The site on this target, a Clp1 N-terminal beta-sandwich domain-containing protein from Brachionus, posed a mixed chemical problem. Its strands and loops offered backbone groups to be paired, hydrophobic side chains to be covered, and acidic and basic residues close together. The binder was a 126-residue nanobody. All structures and binding changes described here came from computation, with nothing measured in the lab.

Target sequence: MQEFTLEPLTELRIETSVKCTLQLKSGFAEIFGTELSKNKDYTFPNGGKFAAFTWHGCTITISFLKKKII

Starting design: QVQLVESGGGLVQAGGSLRLSCAASGRTDSIVRVGWFRQAPGKEREIVGAIRWRSGKTYYADSVRGRVTISRDYAQNTVYLQMNSLKPEDTAVYYCAAAIMEPIGGGTLKLGRLYWGQGTQVTVSS

This is the structural model for those sequences.
């Protein structure tokens, strides 16, 4: 799990080959124009291309589903 | 490295107009957005508006909607803030900032970061 603090007017762009889960921890952010709820899981499939954008700043976390090795 | 220089600030009477400029130099090819911010004495810095570098699409804060216009000149790497119908509450130091996307975490992620100019004073008298 990684935490990112985004400055106003900036975004975090994600392009991943594995499933990931994003949470908004503080501030305000949107994905595809939709405002995120704080502490809610937003799950994206592998191969997803998306970005979390903020007008006023935010803190978000991203967790990637890692392949299990036996 | 990117450098930003604001200019065009000054004293203007209420109801007047002023045009600010933000000249960018250095590694400008990585800029994705340019924003205008302002900070009045004793207040936090707040966004005024922004422009997407390539498309020219603009965004404005509610407090200035209908009174400001942001535009750009590709040939001069310059962004403008046209302010009309100025009010005393518009008095502030105005800053431009460039958002630049940087790869992080082995290339899976890109994070935007702001680079700031030094600011230009706008004073609106009644």
């Amino acid at each position: 799990m990684q935490e990112f603090t985004l400055e106003p007017l900036t975004e975090l762009r994600i392009e991943t080959s594995v499933k990931c889960t994003l949470q908004l921890k503080s501030g305000f952010a949107e994905i595809f124009g939709t405002e995120l709820s704080k502490n809610k899981d937003y799950t994206f499939p592998n191969g997803g291309k998306f970005a979390a954008f903020t007008w006023h700043g935010c803190t978000i976390t991203i967790s990637f589903l890692k392949k299990k090795i036996i | 490295q990117v450098q930003l220089v604001e200019s065009g600030g000054g004293l203007v009477q209420a109801g007047g107009s002023l045009r600010l400029s933000c000249a960018a130099s250095g590694r400008t090819d990585s800029i994705v957005r340019v924003g205008w911010f302002r900070q009045a004495p004793g207040k936090e810095r707040e966004i005024v508006g922004a422009i997407r570098w390539r498309s020219g699409k603009t965004y404005y804060a509610d407090s200035v909607r209908g009174r400001v216009t942001i535009s750009r000149d590709y040939a001069q790497n310059t962004v403008y803030l046209q302010m009309n119908s100025l009010k005393p509450e518009d008095t502030a130091v105005y800053y431009c900032a460039a958002a630049i996307m940087e790869p992080i975490g082995g290339g899976t992620l890109k994070l935007g970061r702001l680079y700031w100019g030094q600011g230009t004073q706008v004073t609106v008298s009644s």

Numbering runs sequentially along each chain, with no antibody scheme. At the start, the binder's CDR3 lay along a target strand, forming backbone hydrogen bonds to E11, R13 and E15. Binder framework and CDR2 residues covered the target's P8, L9 and W55. Each variant carried swaps in the binder and was compared with the incumbent, the best design up to then.

## Variant 1

The swaps were R to L at position 33, Y to D at 59 and L to Y at 111, and the set was predicted to underperform the incumbent by far. No reliable pose emerged. Binder R33 (CDR1) had formed a salt bridge with target E11, Y59 (CDR2) had rested on target W55, and L111 (CDR3) on target L6 and L12. Losing the charge pair, putting an acid beside tryptophan or crowding the leucines could each have been responsible.

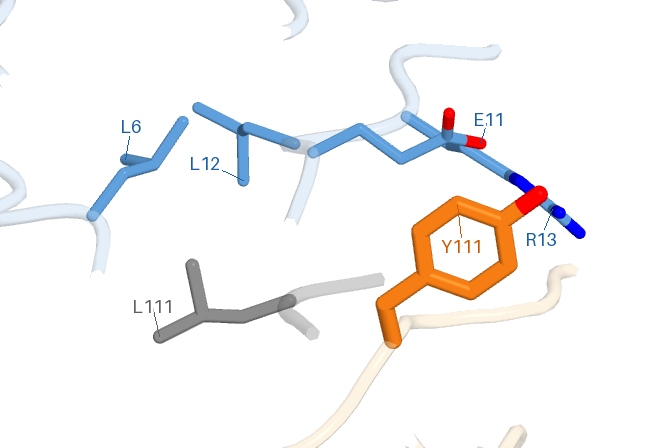
L to Y at 111, laid onto the earlier pose near target L6, E11, L12 and R13, with the old side chain gray, the new one orange and target residues blue. These views use one predicted model apiece and draw its polar contacts as dashes; a bond that most other predictions lack is treated as absent in the text.

## Variant 2

With T to P at position 108, the modelled bond with the target was stronger than the incumbent's. This CDR3 residue kept its backbone hydrogen bond to target E15 and its contact with F64, while binder L109 gained packing against target L12, I62 and F64. Proline restricts the backbone and may have helped seat its neighbour. The swap was carried forward.

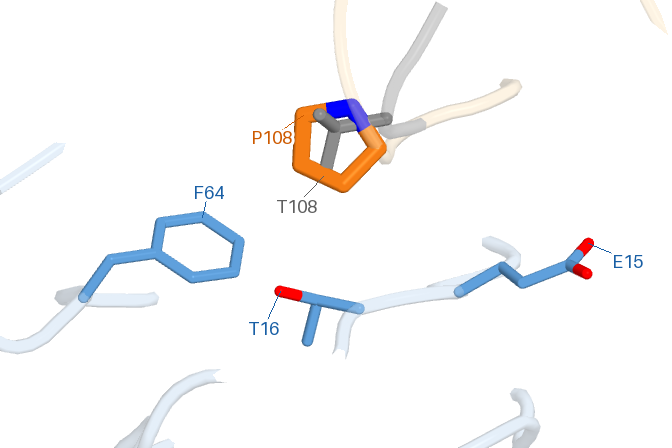
T to P at 108, with target E15, T16 and F64.

## Variant 3

Once K to Y at position 110 was introduced, the nanobody became a weaker binder in the prediction. Both residues made the same CDR3 backbone hydrogen bond to target R13, so the contacts did not explain the loss. The swap was dropped.

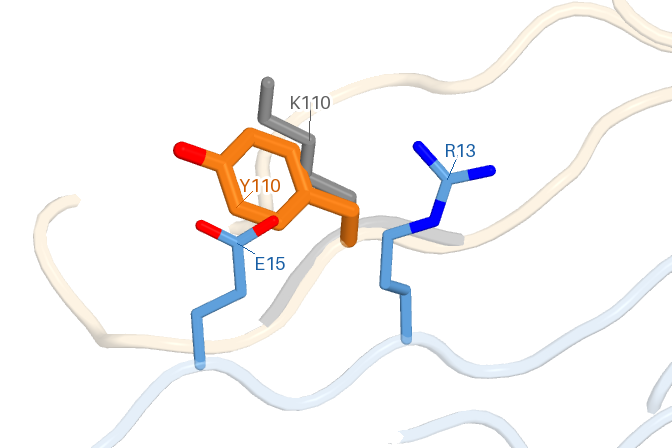
K to Y at 110, with target R13 and E15.

## Variant 4

Bottom line on Y to L at position 59 with I to V at 104: improved predicted binding. The smaller hydrophobic side chains kept their partners, target W55 for L59 and target F4 for V104 in CDR3. Binder R33 gained packing on target L9 and a hydrogen bond to its backbone. Trimming may have let the surfaces settle together, though neither swap was tested alone. Both were kept.

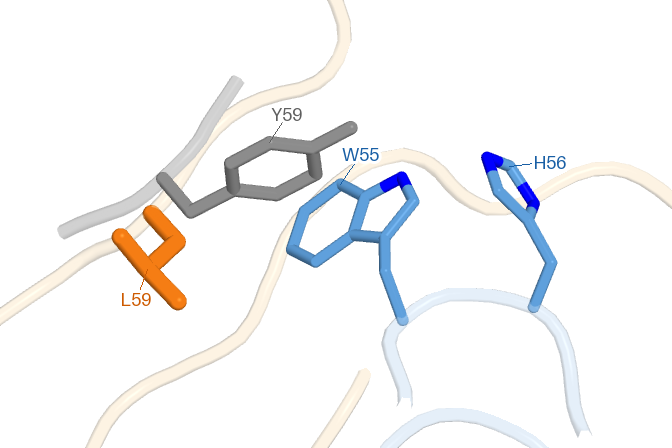
Y to L at 59, with target W55 and H56.

## Variant 5

The swap L to V at position 114 left the design far behind the incumbent in predicted binding. No dependable pose was found. In CDR3, L114 had hydrogen-bonded through its backbone to target E7 and packed against E7, P8 and T10. Valine is shorter and branches next to the backbone, which probably suited this spot poorly.

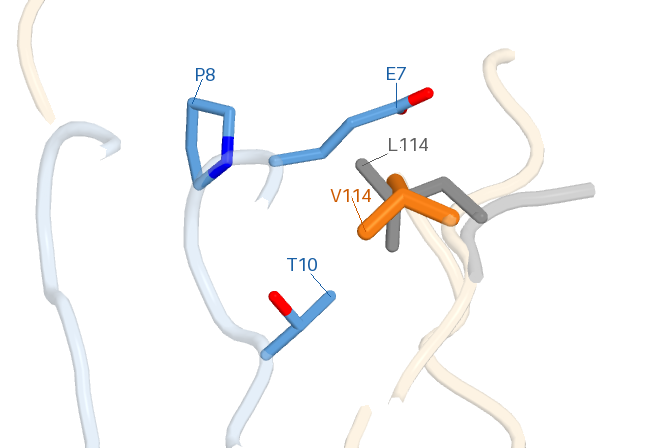
L to V at 114, with target E7, P8 and T10.

## Variant 6

In the variant with G to S at position 35 and L to D at 109, computed binding was far weaker than the incumbent's. The complex could not be placed with confidence. Binder G35 (CDR1) had only grazed target L9, whereas L109 had sat among target F4, L12, I14, I62 and F64. Burying a carboxylate in such a hydrophobic patch is costly, making aspartate the likelier cause, although serine may have contributed.

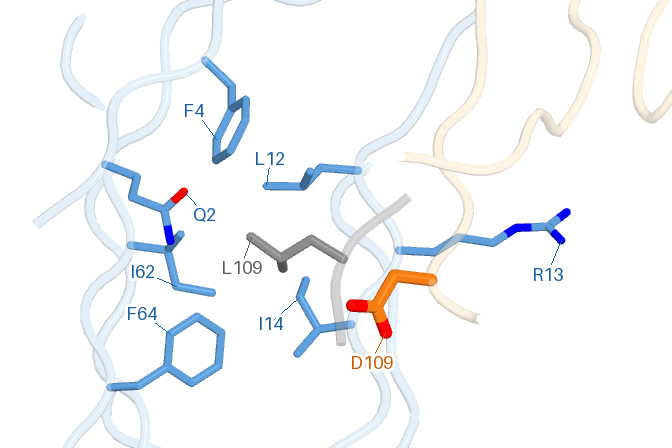
L to D at 109, laid onto the earlier pose near target F4, L12, I14, I62 and F64.

## Variant 7

With L to V at position 109 and G to V at 112, the nanobody was expected to be a much weaker binder. Binder V109 still reached target F4, L12 and F64 but lost I14 and I62. In CDR3, V112 kept the backbone bond to target E11 and added packing on T10 and E11. Binder R33, M101 and V104 lost packing elsewhere. An underfilled patch, extra bulk along the strand, or both could explain the result.

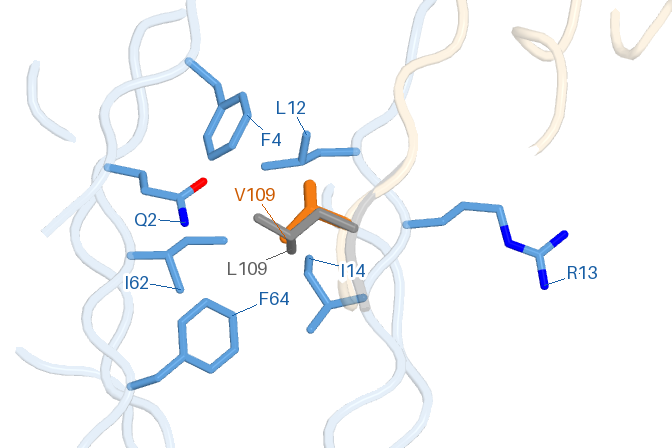
L to V at 109, with target F4, L12, I14, I62 and F64.

## Variant 8

For M to E at position 101, K to Y at 110 and G to S at 112, the prediction was improved binding. In CDR3, M101 had packed on target E11 and R13; E101 formed a salt bridge with R13, despite lying near the like-charged E11. Binder Y110 now packed on R13, and S112 added a hydrogen bond to the E11 backbone. Binder R52 (CDR2) gained a salt bridge to E11, while R33 lost its bond to the target L9 backbone.

All three swaps were carried forward. Tyrosine at 110 had hurt alone, so either its companions outweighed it or they changed how it fitted.

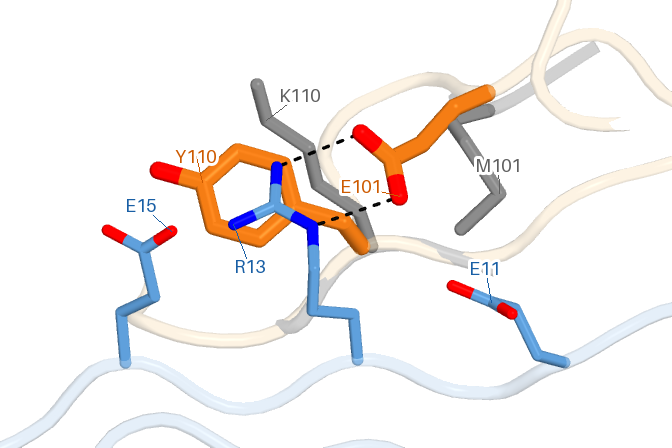
K to Y at 110 and M to E at 101, with target E11, R13 and E15.

## Variant 9

The pair G to R at position 35 and Y to P at 110 underperformed the incumbent in the model. The binder adopted a different pose, with R35 bonding to the target L9 backbone, packing on F53 and forming a salt bridge with E11. Binder P110 lost the backbone bond to target R13 and lay against target F32 instead. Proline has no amide hydrogen to donate, which may have disrupted strand pairing, though the arginine could also have forced the move.

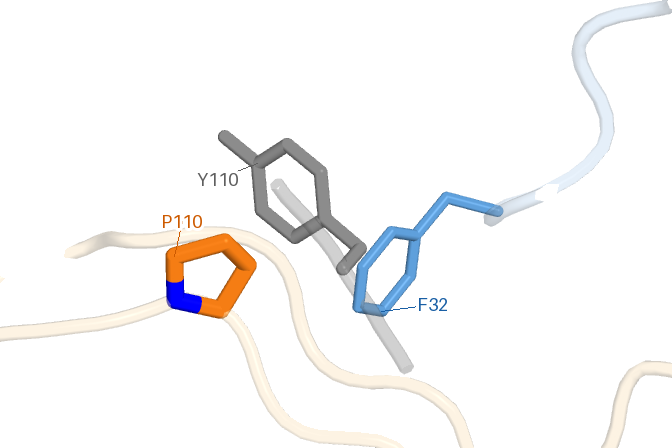
Y to P at 110 near target F32, with the old binder laid onto the new pose.

## Variant 10

With L to H at position 109, S to N at 112 and L to Y at 114, the predicted bond was far weaker than the incumbent's. No trustworthy pose remained. Polar histidine replaced the leucine in the target's F4 and F64 patch, and larger side chains replaced those beside target E11 and E7. Any of these could have upset the CDR3 fit.

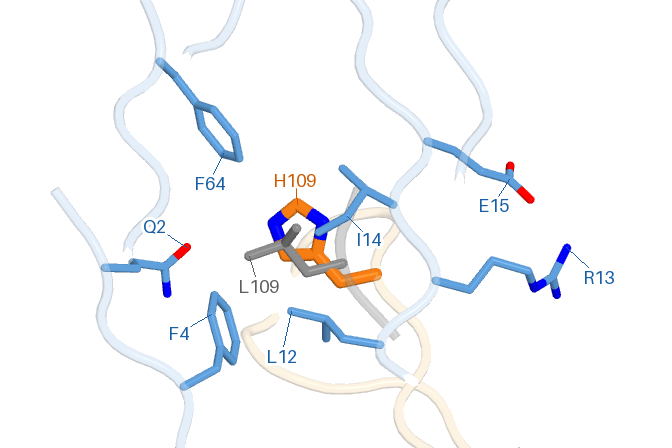
L to H at 109, with target F4, L12, I14 and F64.

## Variant 11

Once P to T at position 108 restored the original residue, the design became a tighter binder by prediction. Threonine kept the backbone bond to target E15 and the packing on T16 but lost F64. Binder L109 regained target L12, while E101 lost packing on target R13 and kept its salt bridge. These small shifts did not clearly explain the gain; proline's earlier advantage apparently depended on the surrounding sequence. The reversion was kept.

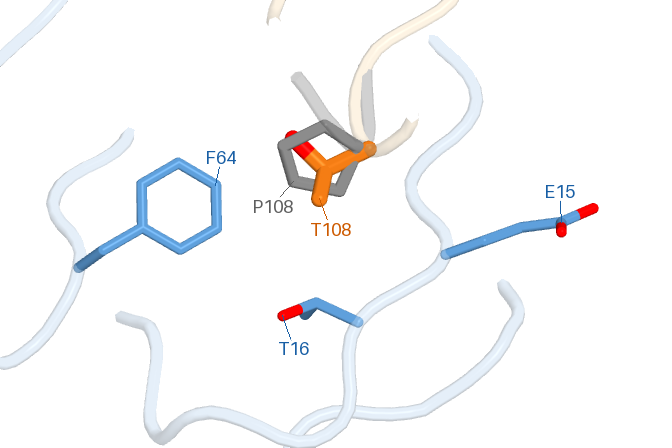
P to T at 108, with target E15, T16 and F64.

## Variant 12

Bottom line on R to V at position 33, L to M at 59 and L to I at 114: much poorer predicted binding. Binder V33 still packed on target L9 and F53 but lost the E11 salt bridge and the L9 backbone bond. Binder M59 kept target W55 and lost F53, and I114 kept T10 and lost E7. Blame could not be divided, but isoleucine branches near the backbone like the valine tried earlier at 114.

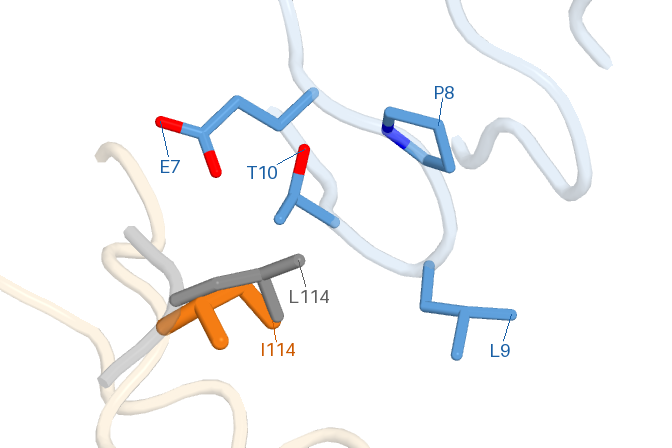
L to I at 114, with target E7, P8, L9 and T10.

## Variant 13

The swaps R to G at position 52 and L to F at 109 put the design behind the incumbent in computed binding. Glycine gave up the salt bridge to target E11. Binder F109 kept leucine's partners and also reached target Q2, but V104 lost target F4 and T108 lost T16. The ring may have displaced its neighbours, or the missing charge pair may have mattered more.

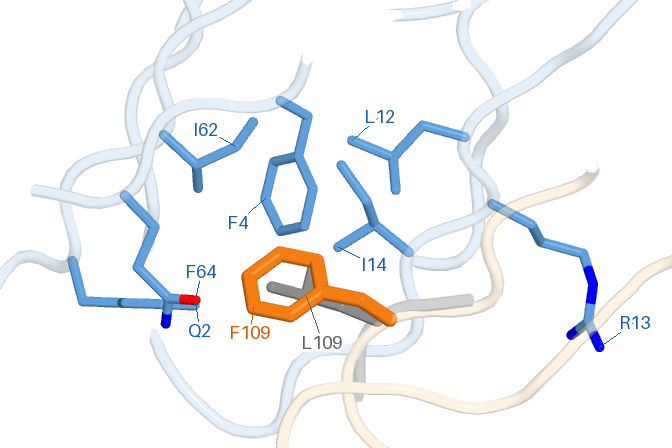
L to F at 109, with target Q2, F4, L12, I14, I62 and F64.

## Variant 14

In the variant with G to R at position 35 alone, modelled binding was far weaker than the incumbent's. No convincing pose formed. Glycine had lain just within reach of target L9, probably leaving too little room for arginine. This fitted variant 9, where R35 found partners in a different pose.

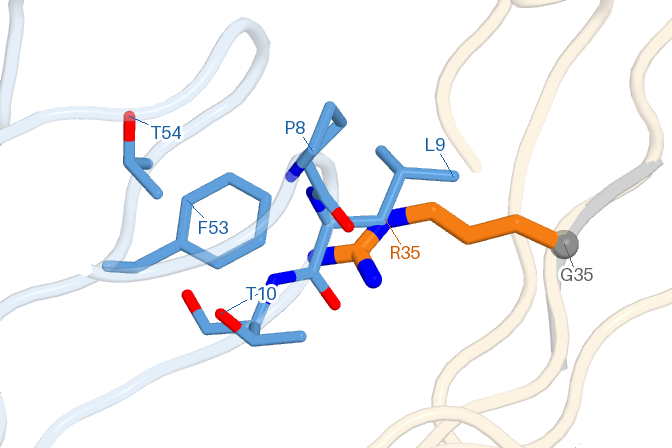
G to R at 35, laid onto the earlier pose near target P8, L9, T10 and F53.

## Variant 15

With D to F at position 29, L to Y at 59 and E to M at 101, the nanobody became a weaker predicted binder. Position 29 (CDR1) made no lasting target contact either way. Binder Y59 kept target W55 but lost F53, and M101 traded the salt bridge to target R13 for packing on E11. Binder R52 also lost its bridge to E11. The two reversions were the likelier causes, though neither was isolated.

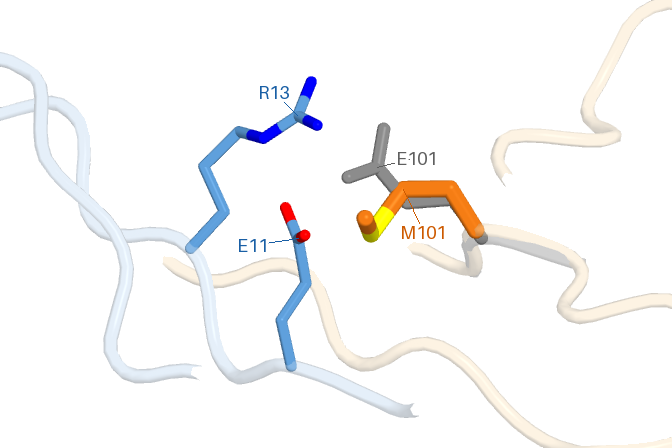
E to M at 101, with target E11 and R13.

## Variant 16

For T to I at position 108, predicted binding was essentially unaffected. Isoleucine kept the backbone bond to target E15 and the contact with T16, and added packing on E15 and F64. The extra hydrophobic contact brought no evident benefit, and the incumbent stayed.

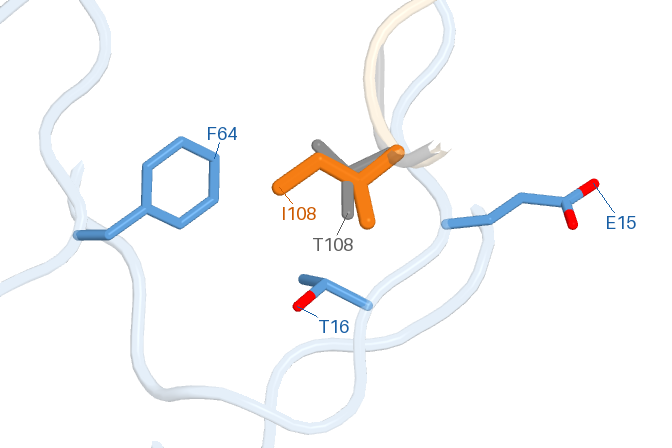
T to I at 108, with target E15, T16 and F64.

## The best design

Variant 11 was the best overall, with a confidently modelled interface and far better predicted binding than the start. It retained Y to L at 59, M to E at 101, I to V at 104, K to Y at 110 and G to S at 112.

Final sequence: QVQLVESGGGLVQAGGSLRLSCAASGRTDSIVRVGWFRQAPGKEREIVGAIRWRSGKTLYADSVRGRVTISRDYAQNTVYLQMNSLKPEDTAVYYCAAAIEEPVGGGTLYLSRLYWGQGTQVTVSS

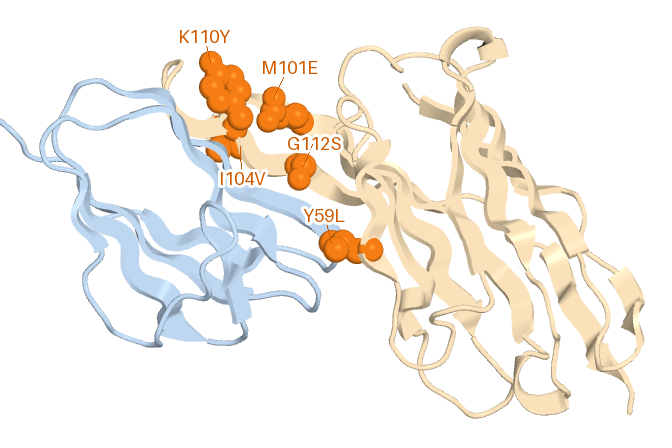
The whole final complex, with the target pale blue, the binder pale orange and side chains that differ from the start as orange spheres.

## What this target wants

The predictions favored a CDR3 paired with the target strand, with binder positions 108, 110 and 112 bonding through their backbones to E15, R13 and E11. Position 108 accepted threonine, proline or isoleucine, depending on context. Serine at 112 and tyrosine at 110 succeeded only as part of a set with E101.

Binder leucines supplied the main packing: L109 in the target's F4, L12, I14, I62 and F64 patch, L111 on L6 and L12, and L114 beside E7 and T10. Every variant replacing one fared worse, though only 114 was tested alone. Binder F37, I47, A50 and L59 covered the target's P8, L9, F53 and W55, and V104 covered F4. The favored charges were binder R33 and R52 facing target E11, and binder E101 facing target R13.

The predictions argued most directly against arginine in place of glycine at binder position 35 and valine at 114. With less certainty, they disfavored polar or shortened side chains at 109, proline at 110, anything larger than serine at 112, and removing the arginines that met target E11.